The target is a dodecin domain-containing protein from Sphingomonas sp. BK235.

Target sequence: MPRFAITYSGAGMANVSVERHDSRAEARRAAVSTATSMLLAEGDRFQQGAVDCEVRHEVTGRAERFRVTLSVQKVA

Starting minibinder sequence: SIEEIIRIAARLLKNVKGEPVVYIDPGGRRYIAFEVEGEVSEAEASRLLDALPPNIAVQVPDKRGRLLVKLRLL

Predicted complex (target, then binder):
């Protein structure tokens, strides 16, 4: 089972998670879920937060980078 | 078993302080959090991952000092 190193940056955090997934798509899905949970820990209501993610395959070194954002905005 | 996972991790992590905390995050995922004094590298996290069941993630902060090392269970 392939291994991935997933790096999370933003919202006052910097950490890495090493994990096994059957594919990069599954690793990306897990990273998005984790980043979303990190963003849900915010206390303020009307804000915009972001977590920068990098999913890196341990053997090949091939990496995919993306940003998960959460925006809560007041309307009318 | 959670007890066995805790036993393995506590043996392999150096400078573990106190008892681990088991909790569920907002996404419904279960974690075991270990307080560690020092630093845990990606390489050390990978070695810990080798000793654990396949459905566990090892999450480490990129810092030194008092750390929370987290095992995420599916």
């Amino acid at each position: 089972m392939p291994r991935f190193a997933i790096t999370y940056s933003g919202a006052g955090m910097a950490n890495v998670s090493v994990e096994r997934h059957d594919s990069r798509a599954e690793a990306r899905r897990a990273a998005v879920s984790t980043a979303t949970s990190m963003l849900l820990a915010e206390g303020d209501r009307f804000q915009q937060g972001a977590v920068d993610c990098e999913v890196r395959h341990e053997v090949t070194g091939r990496a995919e980078r993306f940003r998960v954002t959460l925006s809560v905005q007041k309307v009318a | 078993s959670i007890e066995e996972i805790i036993r393995i991790a506590a043996r392999l992590l150096k400078n573990v302080k106190g008892e681990p905390v088991v909790y569920i995050d907002p996404g419904g995922r279960r974690y075991i959090a270990f307080e560690v004094e020092g630093e845990v590298s990606e390489a050390e996290a990978s070695r810990l991952l080798d000793a654990l069941p396949p459905n566990i993630a090892v999450q480490v902060p990129d810092k030194r000092g008092r750390l929370l090392v987290k095992l995420r269970l599916l």

Every structure and every effect on binding described here is a computational prediction, not a measurement.

The binder's p.Val60Asp mutant is predicted to be far less able to bind the target than the starting design. Val60 sits in the binder's third strand, where its backbone hydrogen-bonds to that of target Val16, as neighboring strands do in a beta sheet. With aspartate there, the binder has no reliable placement on the target. Aspartate has the same backbone groups, but it is charged and a poor strand former, so it may disrupt the pairing. The starting design stays.

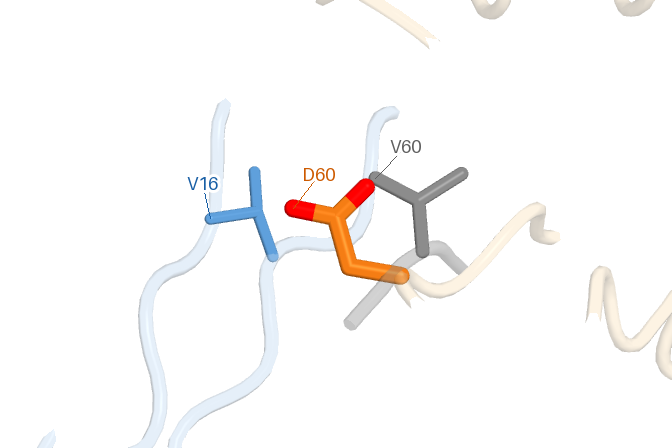
The p.Val60Asp mutation beside target Val16, with the old side chain in gray, the new one in orange and the target in blue. The close-ups each come from a single predicted structure, whose polar contacts are dashed; the text follows the consensus of the predictions, so the two can differ.

Carrying p.Ala45Glu/p.Gln59Lys, the binder is expected to be much weaker than the starting design. Ala45, in its second helix, only grazes target Val18, while Gln59, in its third strand, rests against target Asn15 and Ser17. The mutant cannot be positioned with any confidence. New charges may be unwelcome along this uncharged stretch of target strand, though either mutation could be responsible, and neither is kept.

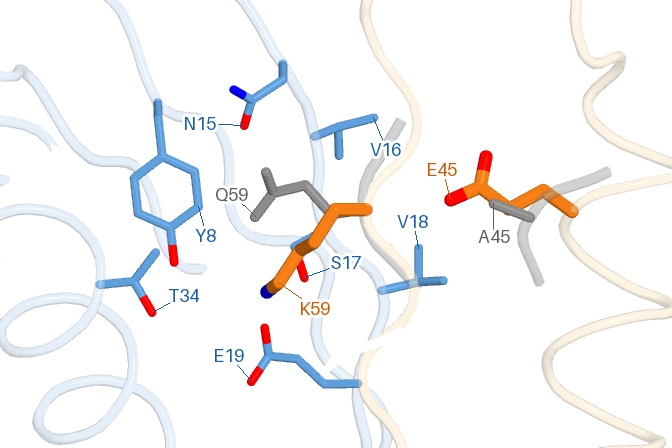
The p.Ala45Glu/p.Gln59Lys mutant laid onto the earlier design's pose, with target Tyr8, Asn15 through Glu19, and Thr34.

The p.Pro53Ala mutant's modelled grip on the target is far looser than before. Pro53 lies in a binder loop and makes only glancing contact with target Arg20, yet replacing it leaves no convincing bound arrangement. The contacts don't explain so large a loss. Proline's rigid ring may help shape the connection between the second helix and third strand, and it stays in place.

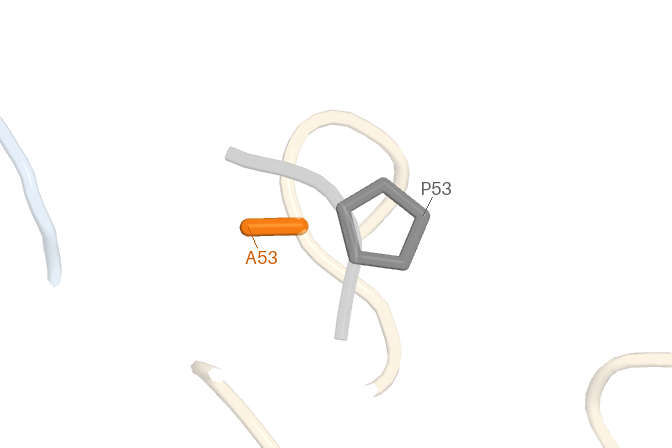
The p.Pro53Ala mutation, with no target residue near enough to be drawn.

If p.Ala57Thr/p.Val58Glu is introduced, predicted binding suffers badly. Both positions belong to the binder's third strand: Ala57 sits against target Glu19, and Val58 both contacts target Val18 and pairs with its backbone. Where the mutant would sit is uncertain. A glutamate could be a poor neighbor for the target's nonpolar Val18 and acidic Glu19, but its effect can't be separated from the threonine's. The pair is dropped.

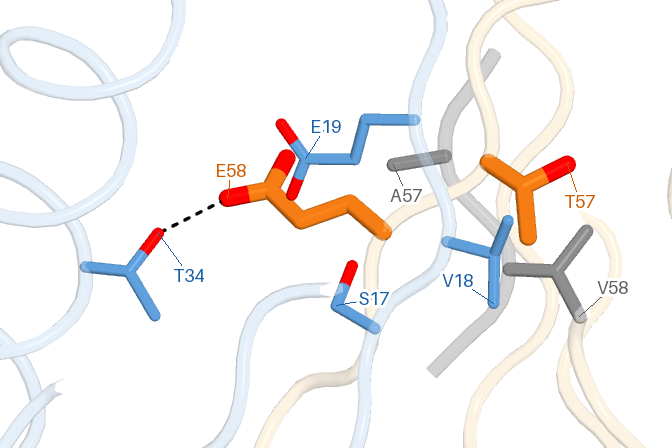
The p.Ala57Thr/p.Val58Glu mutations with target Ser17, Val18, Glu19 and Thr34.

With p.Ala45Gln/p.Pro61Ala, the modelled complex seems more tightly bound. Where binder Ala45 hardly reaches target Val18, the longer glutamine lies against it and hydrogen-bonds to the backbone of target Val16. In the binder's third strand, Ala61 settles against target Asn15, which the proline only brushes. A neutral amide is a natural partner for exposed backbone, and removing a proline may relax the strand, so either could help.

Elsewhere, binder Asp25 and the backbone of Gly27 gain hydrogen bonds to target Ser37, and binder Pro26 meets target Leu40. Binder Glu42, Ser46 and Leu49 lose their respective contacts with target Arg56, Glu58 and Glu19. This mutant becomes the best design so far, and both mutations carry forward.

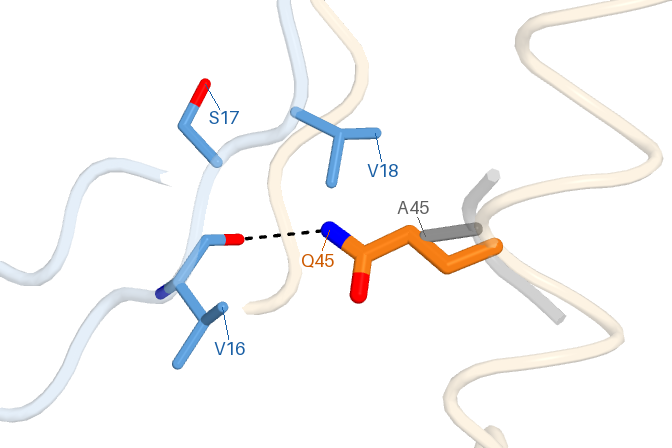
The p.Ala45Gln mutation with target Val16, Ser17 and Val18.

For p.Asp25Gly, computed binding deteriorates sharply relative to the best design so far. Asp25, in the binder's first strand, hydrogen-bonds to target Ser37, whereas glycine holds no lasting contact. Binder Pro26 also shifts from target Leu40 to Ser37, and binder Leu49 regains target Glu19. The lost hydrogen bond and glycine's flexibility may together unsettle this corner of the interface. Asp25 is retained.

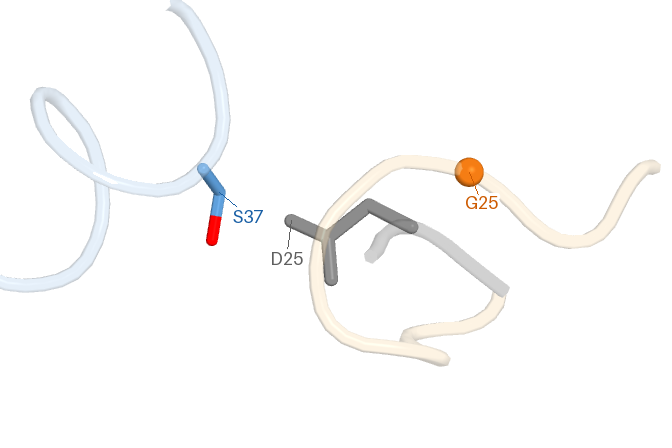
The p.Asp25Gly mutation beside target Ser37.

The p.Gln45Lys/p.Pro54Val mutations are predicted to leave the binder less able to bind the target. Lys45 loses the glutamine's hydrogen bond to the backbone of target Val16 and only skims that residue and Val18. In the binder's loop, Val54 makes fuller contact with target Arg20 than proline does, while binder Gly27 loses its bond to target Ser37. The added packing apparently fails to offset the lost hydrogen bonds, though removing the proline may have its own cost. Neither mutation is kept.

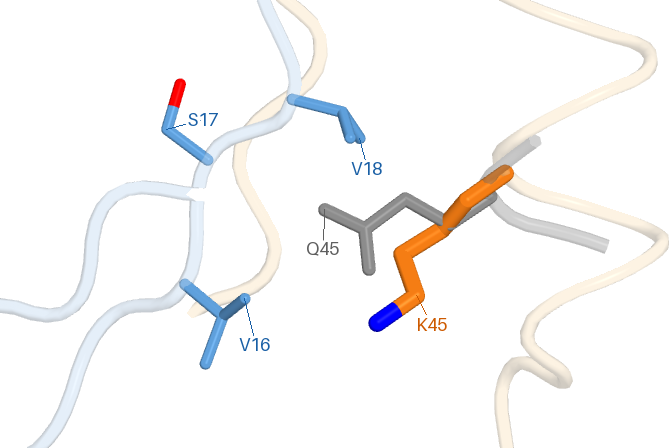
The p.Gln45Lys mutation with target Val16, Ser17 and Val18.

Carrying p.Ala57Asp/p.Gln59Ser, the binder is expected to be far weaker than the best design so far. In that design, binder Ala57 lies against target Glu19, and binder Gln59 touches target Ser17 and hydrogen-bonds to Asn15. The mutant has no trustworthy docked position. Aspartate could repel Glu19, and serine may be too short to replace the glutamine, but the two effects aren't tested separately. Both mutations are set aside.

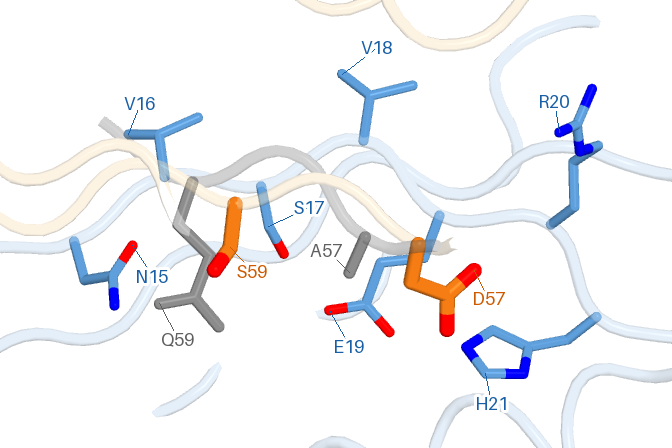
The p.Ala57Asp/p.Gln59Ser mutations with target residues Asn15 through His21.

The p.Gly27Ile mutant's predicted grip is tighter than before. Gly27, in a binder loop, offers a backbone hydrogen bond to target Ser37. Isoleucine instead lays a side chain against Ser33 and Ser37, a turn apart on the target's helix. Covering that surface seems to be worth more than the glycine's bond, even though binder Gln59 also loses its hydrogen bond to target Asn15. Ile27 joins Gln45 and Ala61 in the best design so far.

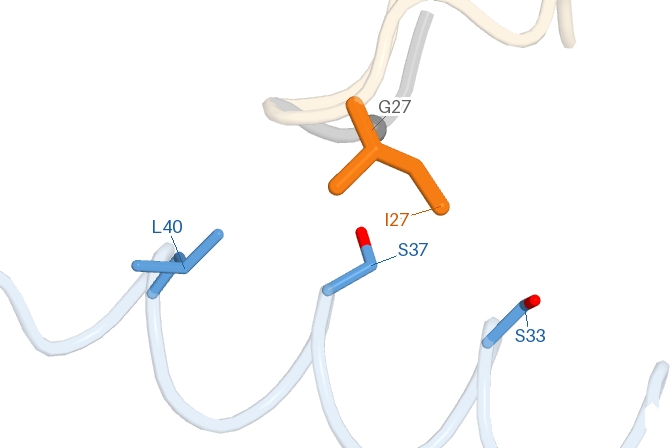
The p.Gly27Ile mutation with target Ser33, Ser37 and Leu40.

If p.Asp50Glu is introduced, computed binding is essentially unchanged. Asp50, in the binder's second helix, forms a salt bridge with target Arg3, and glutamate does the same. The long, flexible arginine can probably accommodate an acid of either length. With nothing gained, Asp50 stays.

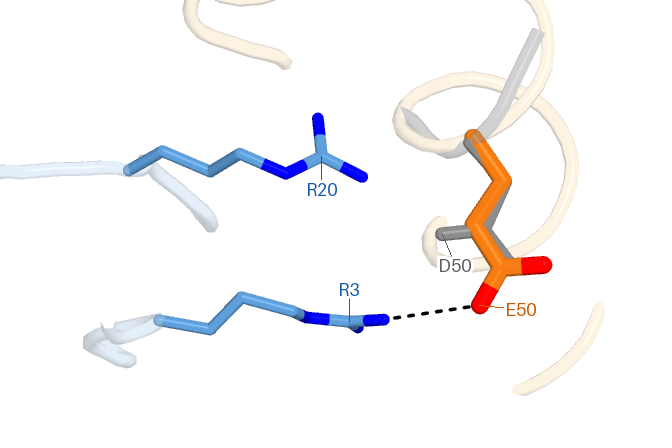
The p.Asp50Glu mutation with target Arg3 and Arg20.

For p.Ser46Tyr/p.Leu49His, predicted binding improves on the best design so far. Both sites are in the binder's second helix. Ser46 hydrogen-bonds to target Arg3, whereas Tyr46 lies against both Arg3 and Val18. His49 keeps the leucine's packing with target Arg3, Val18 and Arg20, loses a backbone hydrogen bond with Arg20, and gains a hydrogen bond to Arg3.

The two mutations may complement each other, with tyrosine covering more surface while histidine takes over the serine's polar role. Neither is tried alone, so the credit belongs to the pair, and both carry forward.

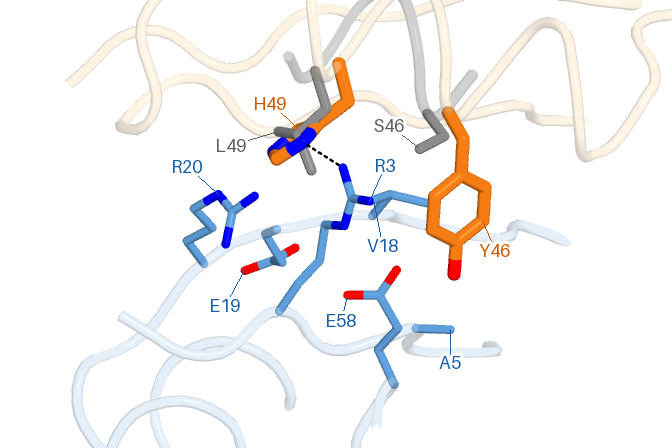
The p.Ser46Tyr/p.Leu49His mutations with target Arg3, Ala5, Val18, Glu19, Arg20 and Glu58.

With p.Val58Phe/p.Arg72Asn, the modelled complex seems more loosely bound. Binder Phe58 preserves the backbone pairing with target Val18. In the binder's fourth strand, however, Arg72 supplies a salt bridge to target Glu19 and a hydrogen bond to Thr34, and the shorter, neutral asparagine makes no stable contact. Binder Lys63 also leaves target Met13.

Gains elsewhere, including a restored salt bridge between binder Glu42 and target Arg56, don't make up the difference. Losing the arginine is a plausible cause, although the bulky phenylalanine may contribute. The pair is not kept.

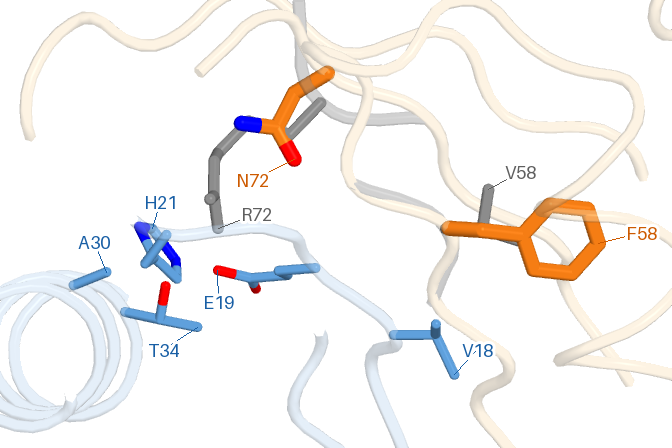
The p.Val58Phe/p.Arg72Asn mutations with target Val18, Glu19, His21, Ala30 and Thr34.

The p.Arg29Tyr/p.Ala61His mutant is predicted to be about as able to bind as the best design so far. Arg29, in the binder's second strand, touches target Ser33 and Thr34 and hydrogen-bonds to the latter, while tyrosine keeps only Ser33. Binder His61 sits against target Asn15, which Ala61 by now only grazes. Binder Pro26 loses target Ala41, and binder Arg72 loses its bond to Thr34. These changes may cancel or may each matter little, and the design keeps Arg29 and Ala61.

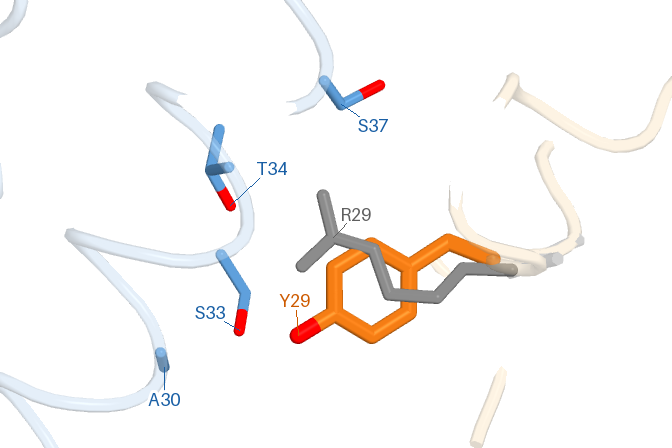
The p.Arg29Tyr mutation with target Ala30, Ser33, Thr34 and Ser37.

Carrying p.Asp25Ser, the binder is expected to be weaker than the best design so far. Serine can form hydrogen bonds, but here it scarcely reaches target Ser37, the aspartate's partner. Binder Arg29 also loses its packing against target Thr34, and binder Arg72 its hydrogen bond there. Together with the glycine result, this suggests that aspartate's reach and strong hydrogen-bond acceptance help seat the binder on the target's helix. Asp25 stays.

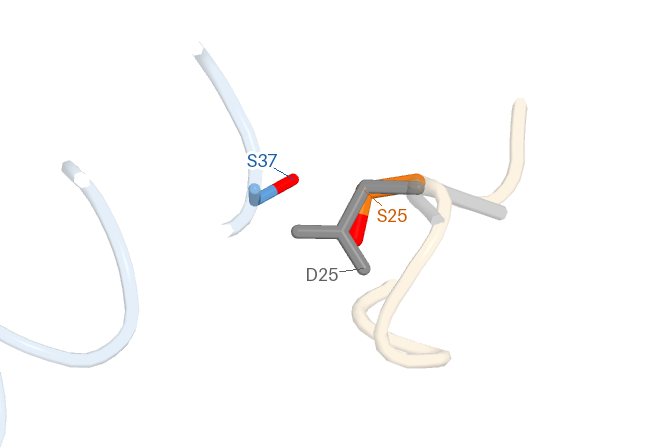
The p.Asp25Ser mutation beside target Ser37.

The p.Ile27Leu mutant's computed grip is neither noticeably tighter nor looser than before. Leucine in this binder loop covers target Ser33 and Ser37 just as isoleucine does. Given isoleucine's advantage over glycine, the site seems to reward a side chain of this size wherever it branches. Ile27 is retained.

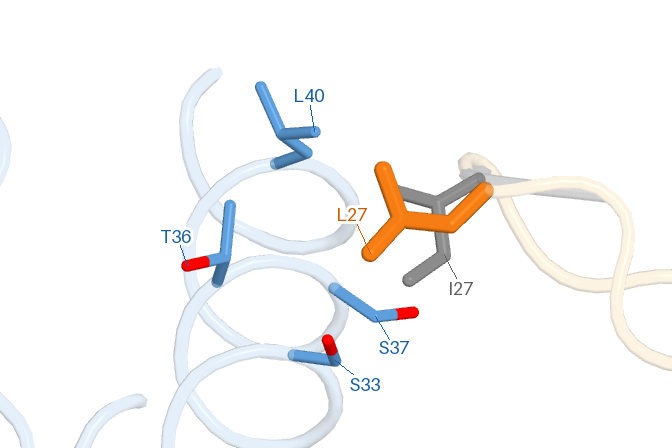
The p.Ile27Leu mutation with target Ser33, Thr36, Ser37 and Leu40.

If p.Ile56Phe is introduced, predicted binding stays about the same. At this position in the binder's third strand, either side chain makes only marginal contact with target Val18, which may be why the swap matters so little. Binder Leu74 picks up contacts with target Glu19 and His21, while binder Arg72 loses its hydrogen bond to target Thr34. The mutation is not adopted.

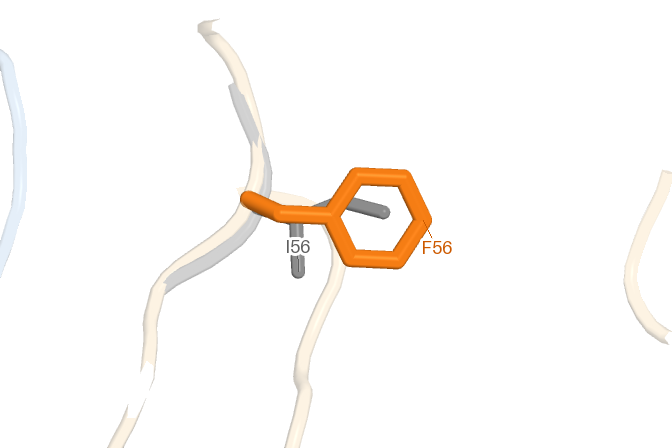
The p.Ile56Phe mutation, with no target residue near enough to be drawn.

The best design overall carries p.Gly27Ile/p.Ala45Gln/p.Ser46Tyr/p.Leu49His/p.Pro61Ala. It is predicted to bind far better than the starting design, and its interface is modelled with confidence.

Final sequence: SIEEIIRIAARLLKNVKGEPVVYIDPIGRRYIAFEVEGEVSEAEQYRLHDALPPNIAVQVADKRGRLLVKLRLL

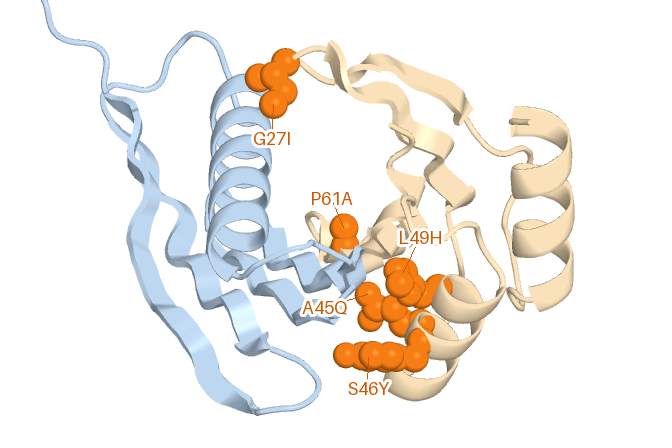
The whole final complex, with the target in pale blue, the binder in pale orange and the side chains that differ from the start as orange spheres.

Against this target, the predictions favor a binder that pairs strand to strand, here through the backbones of binder Val58, Val60 and Asp62 with target Val18, Val16 and Ala14. Binder positions 57 to 60 seem best left uncharged: every mutant that puts a charge there fares far worse, although only p.Val60Asp does so in isolation.

Against the target's helix, they favor an aspartate at binder position 25 to hydrogen-bond with target Ser37, and isoleucine or leucine at 27 to cover target Ser33 and Ser37. On the binder's second helix, they favor a neutral glutamine at 45 that reaches the backbone of target Val16, introduced along with Ala61. Tyr46 and His49 together suit target Arg3 and Val18, and either acid at 50 can pair with Arg3. Binder Arg72 looks worth keeping opposite target Glu19. Besides new charges in the pairing strand, the predictions argue against shrinking binder Asp25 or swapping Pro53 for alanine, even though that proline hardly meets the target.